The target is a thioredoxin domain-containing protein from Saprospira.

Target sequence: MDKFLYFTQPQCGVCHALLPKLSEFVAEHYPKMELEVIDCMTEPERAAQHNAFSVPLLLVFFEGKEFYRFFGAFSLGELAAQMQRPYQLRFED

Starting minibinder sequence: NSPEEAERRLEELFEFIAEQLGERFFPGFYDLLKYIFKKLSPENRRAVVRRLIRQMIEVFRQELEQYRRQGKERNVRIYERIIRRLEEVEARQ

Every structure and every effect on binding described here is computed, and none has been measured.

Binder E23 sits in a loop, touching target Q11 and C12 and hydrogen-bonding to the backbone of G13, while its own backbone bonds to target Q9. Can you tell me whether E23F improves or worsens binding? Neither; the prediction looks neutral. Phenylalanine keeps only the Q9 and Q11 contacts. Elsewhere, binder Q55 reaches target F53, and binder Q66 bonds to the backbone of target F71 as binder Y67 leaves it. These shifts may cancel out, and we keep the starting design.

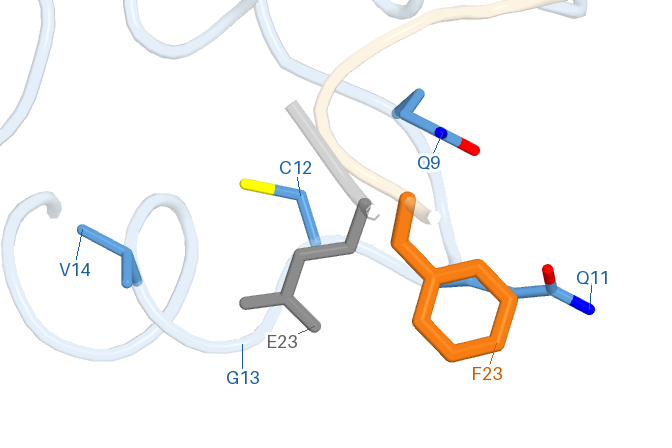
E23F beside target Q9 and Q11 through V14, with the old side chain gray, the new one orange and target residues blue. Only one of the repeated predictions is pictured each time, with dashes for its possible hydrogen bonds; the discussion ignores those that don't recur across predictions.

Binder V89, in helix 4, has no lasting contact with the target. Suppose someone swaps in V89I. Is that an upgrade? No, it is predicted to be a wash. Isoleucine also stays clear of the target, which probably explains the result, although binder Q55 picks up target F53 and binder E23 leaves target C12.

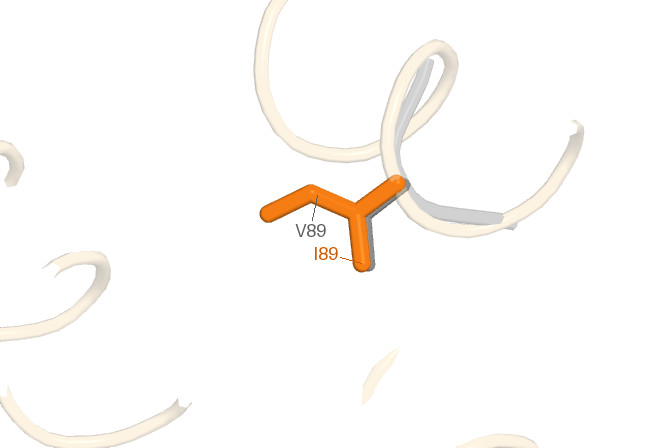
V89I, with no target residue near enough to draw.

Now take E23S+M56F+Q66E+K72N. Binder E23 lies against target Q11 and C12; in helix 3, M56 touches target F53 and Q66 touches target F71; and K72, in a loop, has no regular partner. Is binding predicted to drop? No, it stays about level. S23 keeps the Q9 and Q11 contacts but loses C12 and G13. F56 and E66 retain their partners, though E66 lies near the like charge of target E78, and N72 remains off the interface. Target F53 trades binder L52 for Q55. Individual effects could be masking one another, and none of these mutations is carried forward.

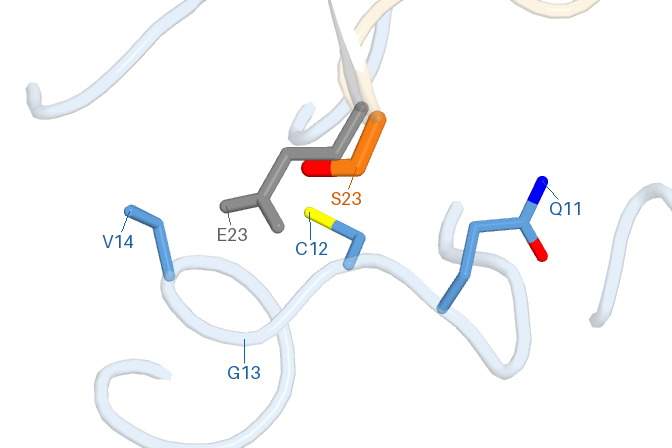
E23S beside target Q11, C12, G13 and V14.

Binder E63, in helix 3, rests against target F71. Would you expect E63K to destabilise the complex? Yes, the complex is predicted to be destabilised, and the mutation is dropped. The variant cannot be placed reliably on the target, so its contacts are unknown. One possibility is that a positive charge is unwelcome near target R69.

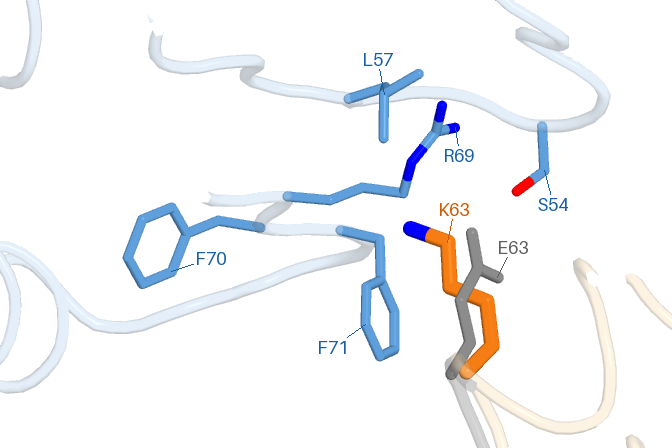
E63K laid onto the earlier design's pose, with target S54, L57, R69, F70 and F71.

Binder L52, also in helix 3, is among the hydrophobic residues around target F53. What is L52V likely to do to binding? Next to nothing, by the prediction. The shorter valine no longer reaches the ring, which suggests that this contact is dispensable while its neighbours remain.

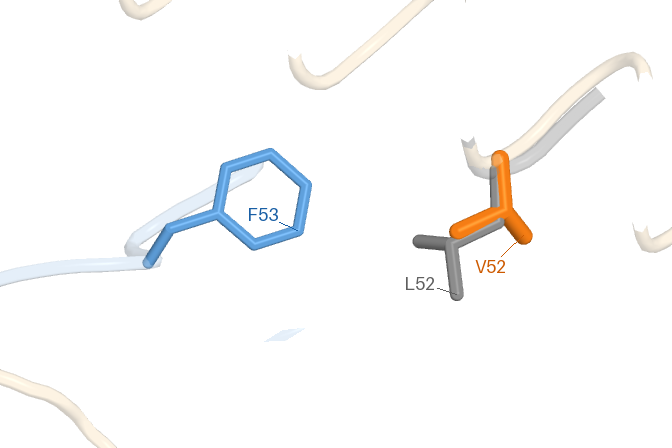
L52V beside target F53.

Further along that helix, binder F60 also meets target F53. Does the F60L variant gain or lose affinity? It loses predicted affinity and is set aside. No trustworthy bound arrangement emerges, so the reason is an inference: leucine is still hydrophobic, but the site may need the size and flat face of an aromatic ring.

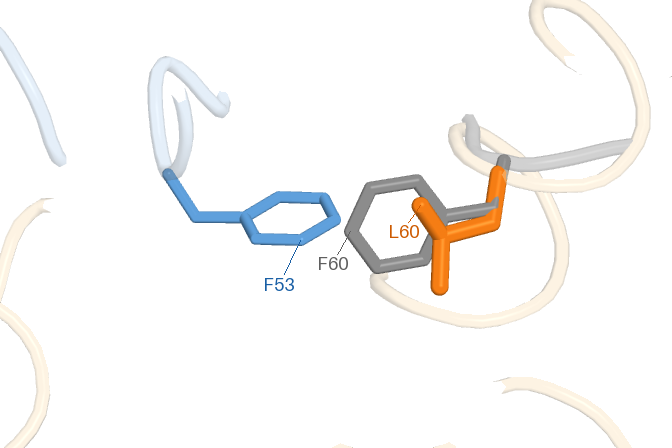
F60L beside target F53.

Binder L32, in helix 2, only grazes target P44 and A48. Can you tell me whether L32V improves or worsens binding? Neither; it is modelled as neutral. Valine makes no persistent contact, but there seems to be little to lose here. The starting design remains the best design so far.

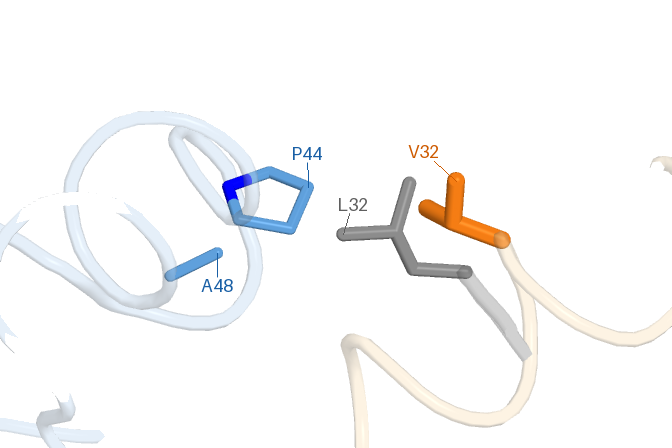
L32V near target P44 and A48.

Return to binder E23, with its contacts to target Q9, Q11, C12 and G13. If someone swaps in E23P, is that an upgrade? No, the computed result is more of a wash. Proline gives up C12 and G13 but keeps Q11 and the backbone bond to Q9. In this design, the loop apparently manages without the glutamate side chain.

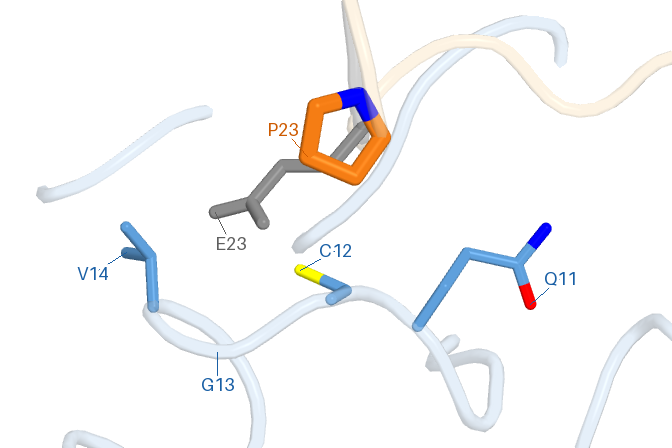
E23P beside target Q11, C12, G13 and V14.

Assume F26M+P27T+L32T+F60A is introduced. Binder F26, in the loop, nestles among target C40, M41, P44 and A47 and shares a backbone hydrogen bond with target F53. In helix 2, binder P27 touches target M41 and binder L32 brushes P44 and A48, while binder F60 meets F53 from helix 3. Is binding predicted to drop? Yes, sharply, and no dependable pose remains. Removing the F60 ring is a plausible contributor, given F60L, but this trial cannot apportion the blame. None of the mutations is kept.

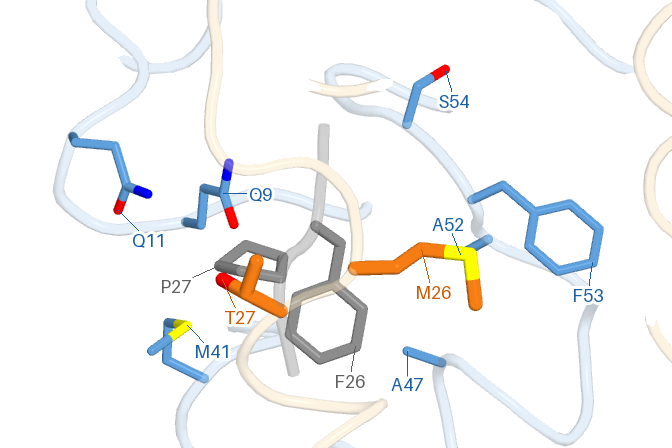
F26M+P27T laid onto the earlier design's pose, with target residues including Q9, M41, A47 and F53.

Binder R24, in the loop, leans on target V55, and their backbones share a hydrogen bond. Would you expect R24H to destabilise the complex? No, it is predicted to be greatly stabilised, and this becomes the best design so far. Histidine keeps the backbone pairing, adds a hydrogen bond to the V55 backbone and rests against target V14. Further off, binder Q55 gains target F53, and binder V59 and Q62 gain target F71 as Y67 leaves it. A compact ring that can both hydrogen-bond and lie against a valine probably fits here better than a long, charged arginine.

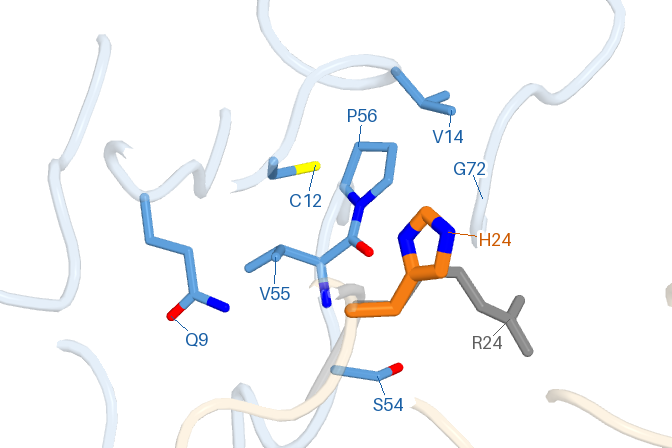
R24H among target Q9, C12, V14, S54, V55, P56 and G72.

With H24 in place, consider binder G28, early in helix 2 and without a consistent target partner. What is G28A likely to do to binding? It is predicted to diminish it greatly, so glycine stays. Alanine reaches target M41, but target F71 loses its contacts with binder V59 and Q62 and its hydrogen bond from Q66, while regaining Y67. Even a methyl group may be enough to change how the binder seats itself.

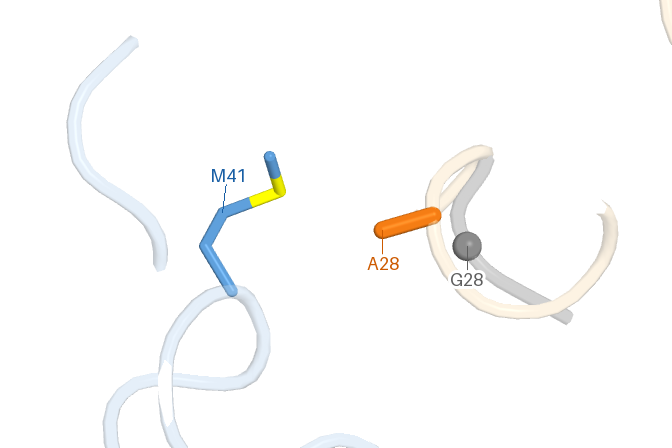
G28A beside target M41.

Binder E23 still touches target Q11 and C12 and bonds to Q9 and G13. Does the E23Q variant gain or lose affinity? It loses a great deal of predicted affinity and is discarded. Glutamine makes all the same contacts, so they do not explain the result. Nor can we say that negative charge is always required here, since the starting design tolerates uncharged replacements.

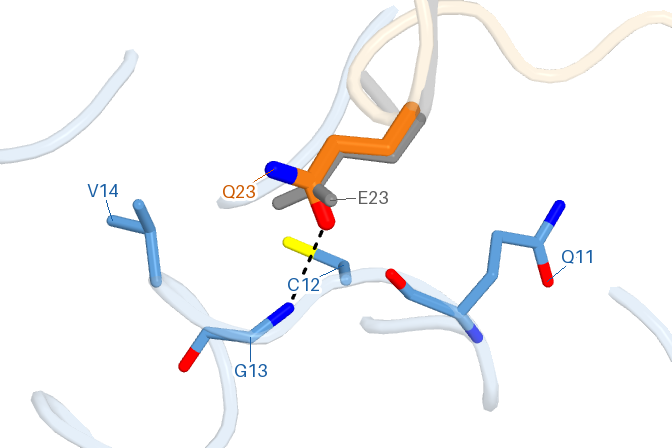
E23Q beside target Q11, C12, G13 and V14.

Binder F29, in helix 2, spreads over target A48, N51, A52 and F53. Can you tell me whether F29V improves or worsens binding? Neither; it looks neutral in the prediction, and the best design so far is unchanged. Valine retains only A48. The broad reach of this ring evidently contributes less than its appearance suggests.

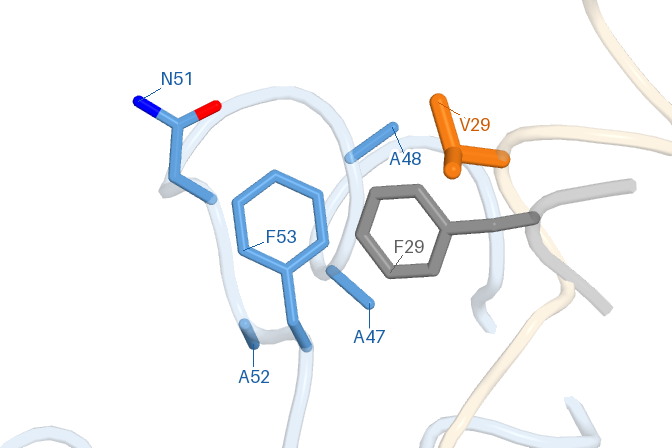
F29V beside target A47, A48, N51, A52 and F53.

Suppose someone swaps in F29V+Y30F+Q55N+E63A. Binder F29 covers that same patch, and its neighbour Y30 has no stable target contact. In helix 3, Q55 touches target F53, while E63 touches target F71 and now hydrogen-bonds to S54. Is the set an upgrade? Yes, a predicted upgrade, and all four mutations are carried forward.

V29 contacts target A48 and F53, F30 stays off the target, N55 meets target N51 and F53, and A63 keeps F71 without the S54 bond. Binder Q62 gains target R69, while binder E23 lets go of C12 and G13. A small nonpolar residue may suit the F71 ring better than glutamate does, but no single mutation can take the credit. Only F29V has been tried alone, with a neutral result.

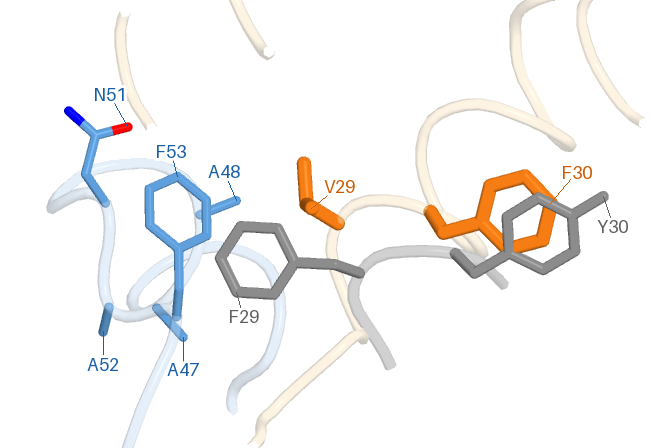
F29V+Y30F with target A47, A48, N51, A52 and F53.

Binder Q62, in helix 3, now lies across target R69 and F71. Assume Q62M is introduced. Is binding predicted to drop? No, it is predicted to stay level, and glutamine remains. Methionine touches the same residues, suggesting that reach matters more here than the polar amide.

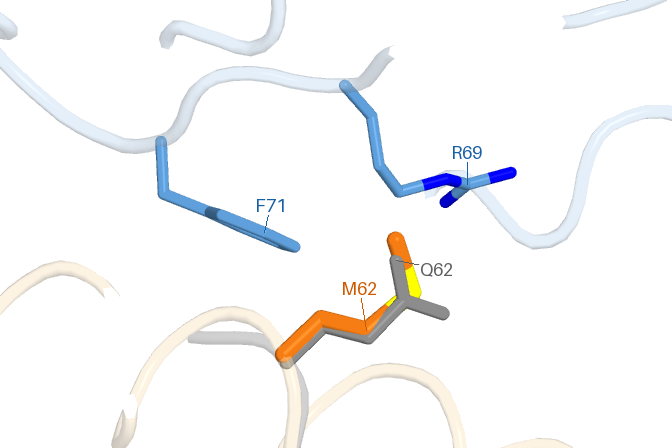
Q62M beside target R69 and F71.

Binder G28 still has no regular target contact, but it now precedes V29 and F30. Would you expect G28A to destabilise this complex? Yes, it is modelled as less stable, and glycine is retained. This time alanine touches target P44, and the backbone of binder F25 loses its hydrogen bond to target Q9. In both settings, a new contact at position 28 comes with losses elsewhere, consistent with too little room for a side chain.

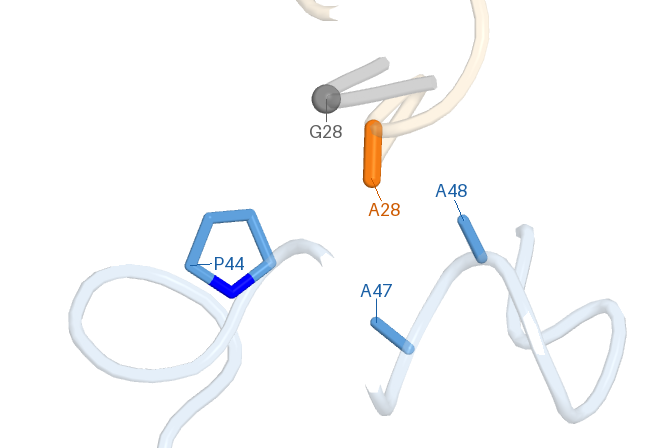
G28A beside target P44, A47 and A48.

Binder F26, in the loop, contacts target Q9, C40, M41, P44 and A47, and pairs its backbone with that of target F53. What is F26L likely to do to binding? It is predicted to enhance it, giving a new best design so far. Leucine keeps C40 and otherwise turns to target A52, F53, S54 and V55, without the backbone bond. Binder V29 and L32 gain target P44, and binder F30 reaches target F53, while binder E23 leaves Q11 and N55 leaves F53. The smaller, branched side chain may settle better against this target loop and let helix 2 engage more fully.

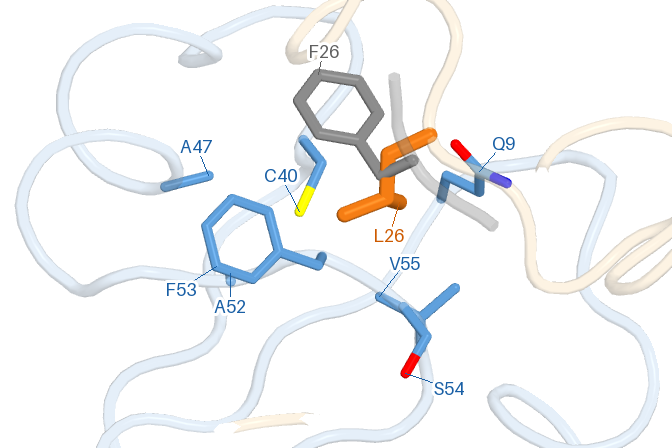
F26L among target Q9, C40, A47 and A52 through V55.

Binder E23 now holds the target only by its backbone bond to Q9. Does the E23Q variant gain or lose affinity in this setting? Neither; computed affinity is about unchanged, and glutamate stays. Glutamine preserves that bond. With the side chain disengaged, its identity may matter less than it did just after R24H.

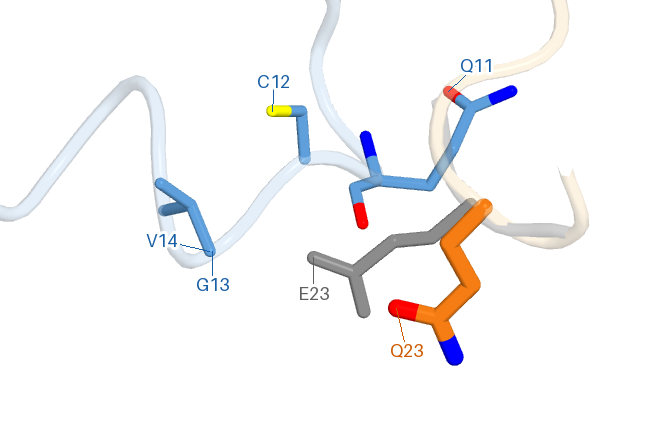
E23Q near target Q11, C12, G13 and V14.

With L26 in place, binder Q62 still rests on target R69 and F71. Can you tell me whether Q62M improves or worsens binding now? Neither; it is again predicted to be neutral and is not adopted. Methionine keeps both partners, so this spot appears to accept either a polar or a nonpolar chain of similar length.

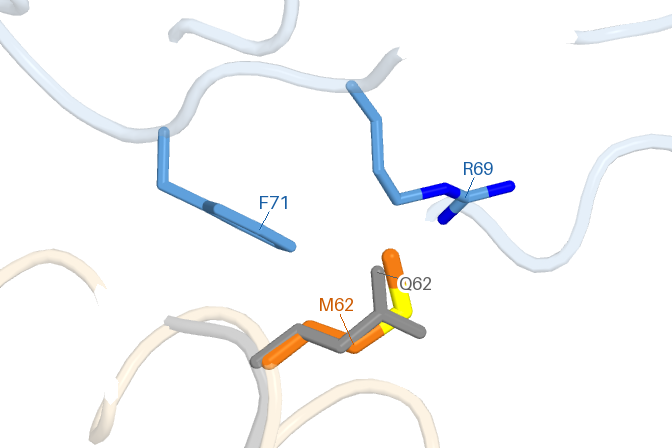
Q62M next to target R69 and F71.

The best design overall carries R24H+F26L+F29V+Y30F+Q55N+E63A. It is predicted to bind far better than the starting design, with a confidently modelled interface.

Final sequence: NSPEEAERRLEELFEFIAEQLGEHFLPGVFDLLKYIFKKLSPENRRAVVRRLIRNMIEVFRQALEQYRRQGKERNVRIYERIIRRLEEVEARQ

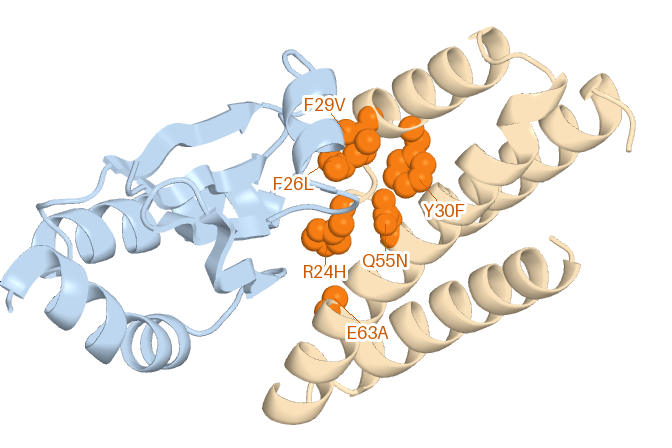
The whole final complex, with the target pale blue, the binder pale orange and the side chains that differ from the start as orange spheres.

So what does this target want from a binder? The predictions favor a loop anchored by backbone hydrogen bonds, from binder positions 23 and 25 to target Q9 and from position 24 to target V55. They prefer histidine to arginine at 24, where it meets target V14 and bonds again to V55, and leucine to phenylalanine at 26, against target C40 and A52 through V55. Each of these preferences is supported by a single mutation.

They also favor hydrophobic cover for the target's exposed rings. Target F53 is surrounded by binder F30, L52, M56, V59 and F60; the ring at 60 appears important, whereas 52 tolerates shortening. Target F71 is met by binder V59, Q62, A63, Q66 and Y67, with methionine serving about as well at 62. Binder P27, V29 and L32 add nonpolar contacts around target M41, P44 and A48, and binder R69 forms a salt bridge with target E78, though no trial tests it. Remember that V29, F30, N55 and A63 are favored only as a group.

The predictions argue against enlarging binder G28, even to alanine, against lysine at 63, and against removing the ring at 60. They also call for judging each mutation in its current setting: E23Q is very costly in one design and neutral in another.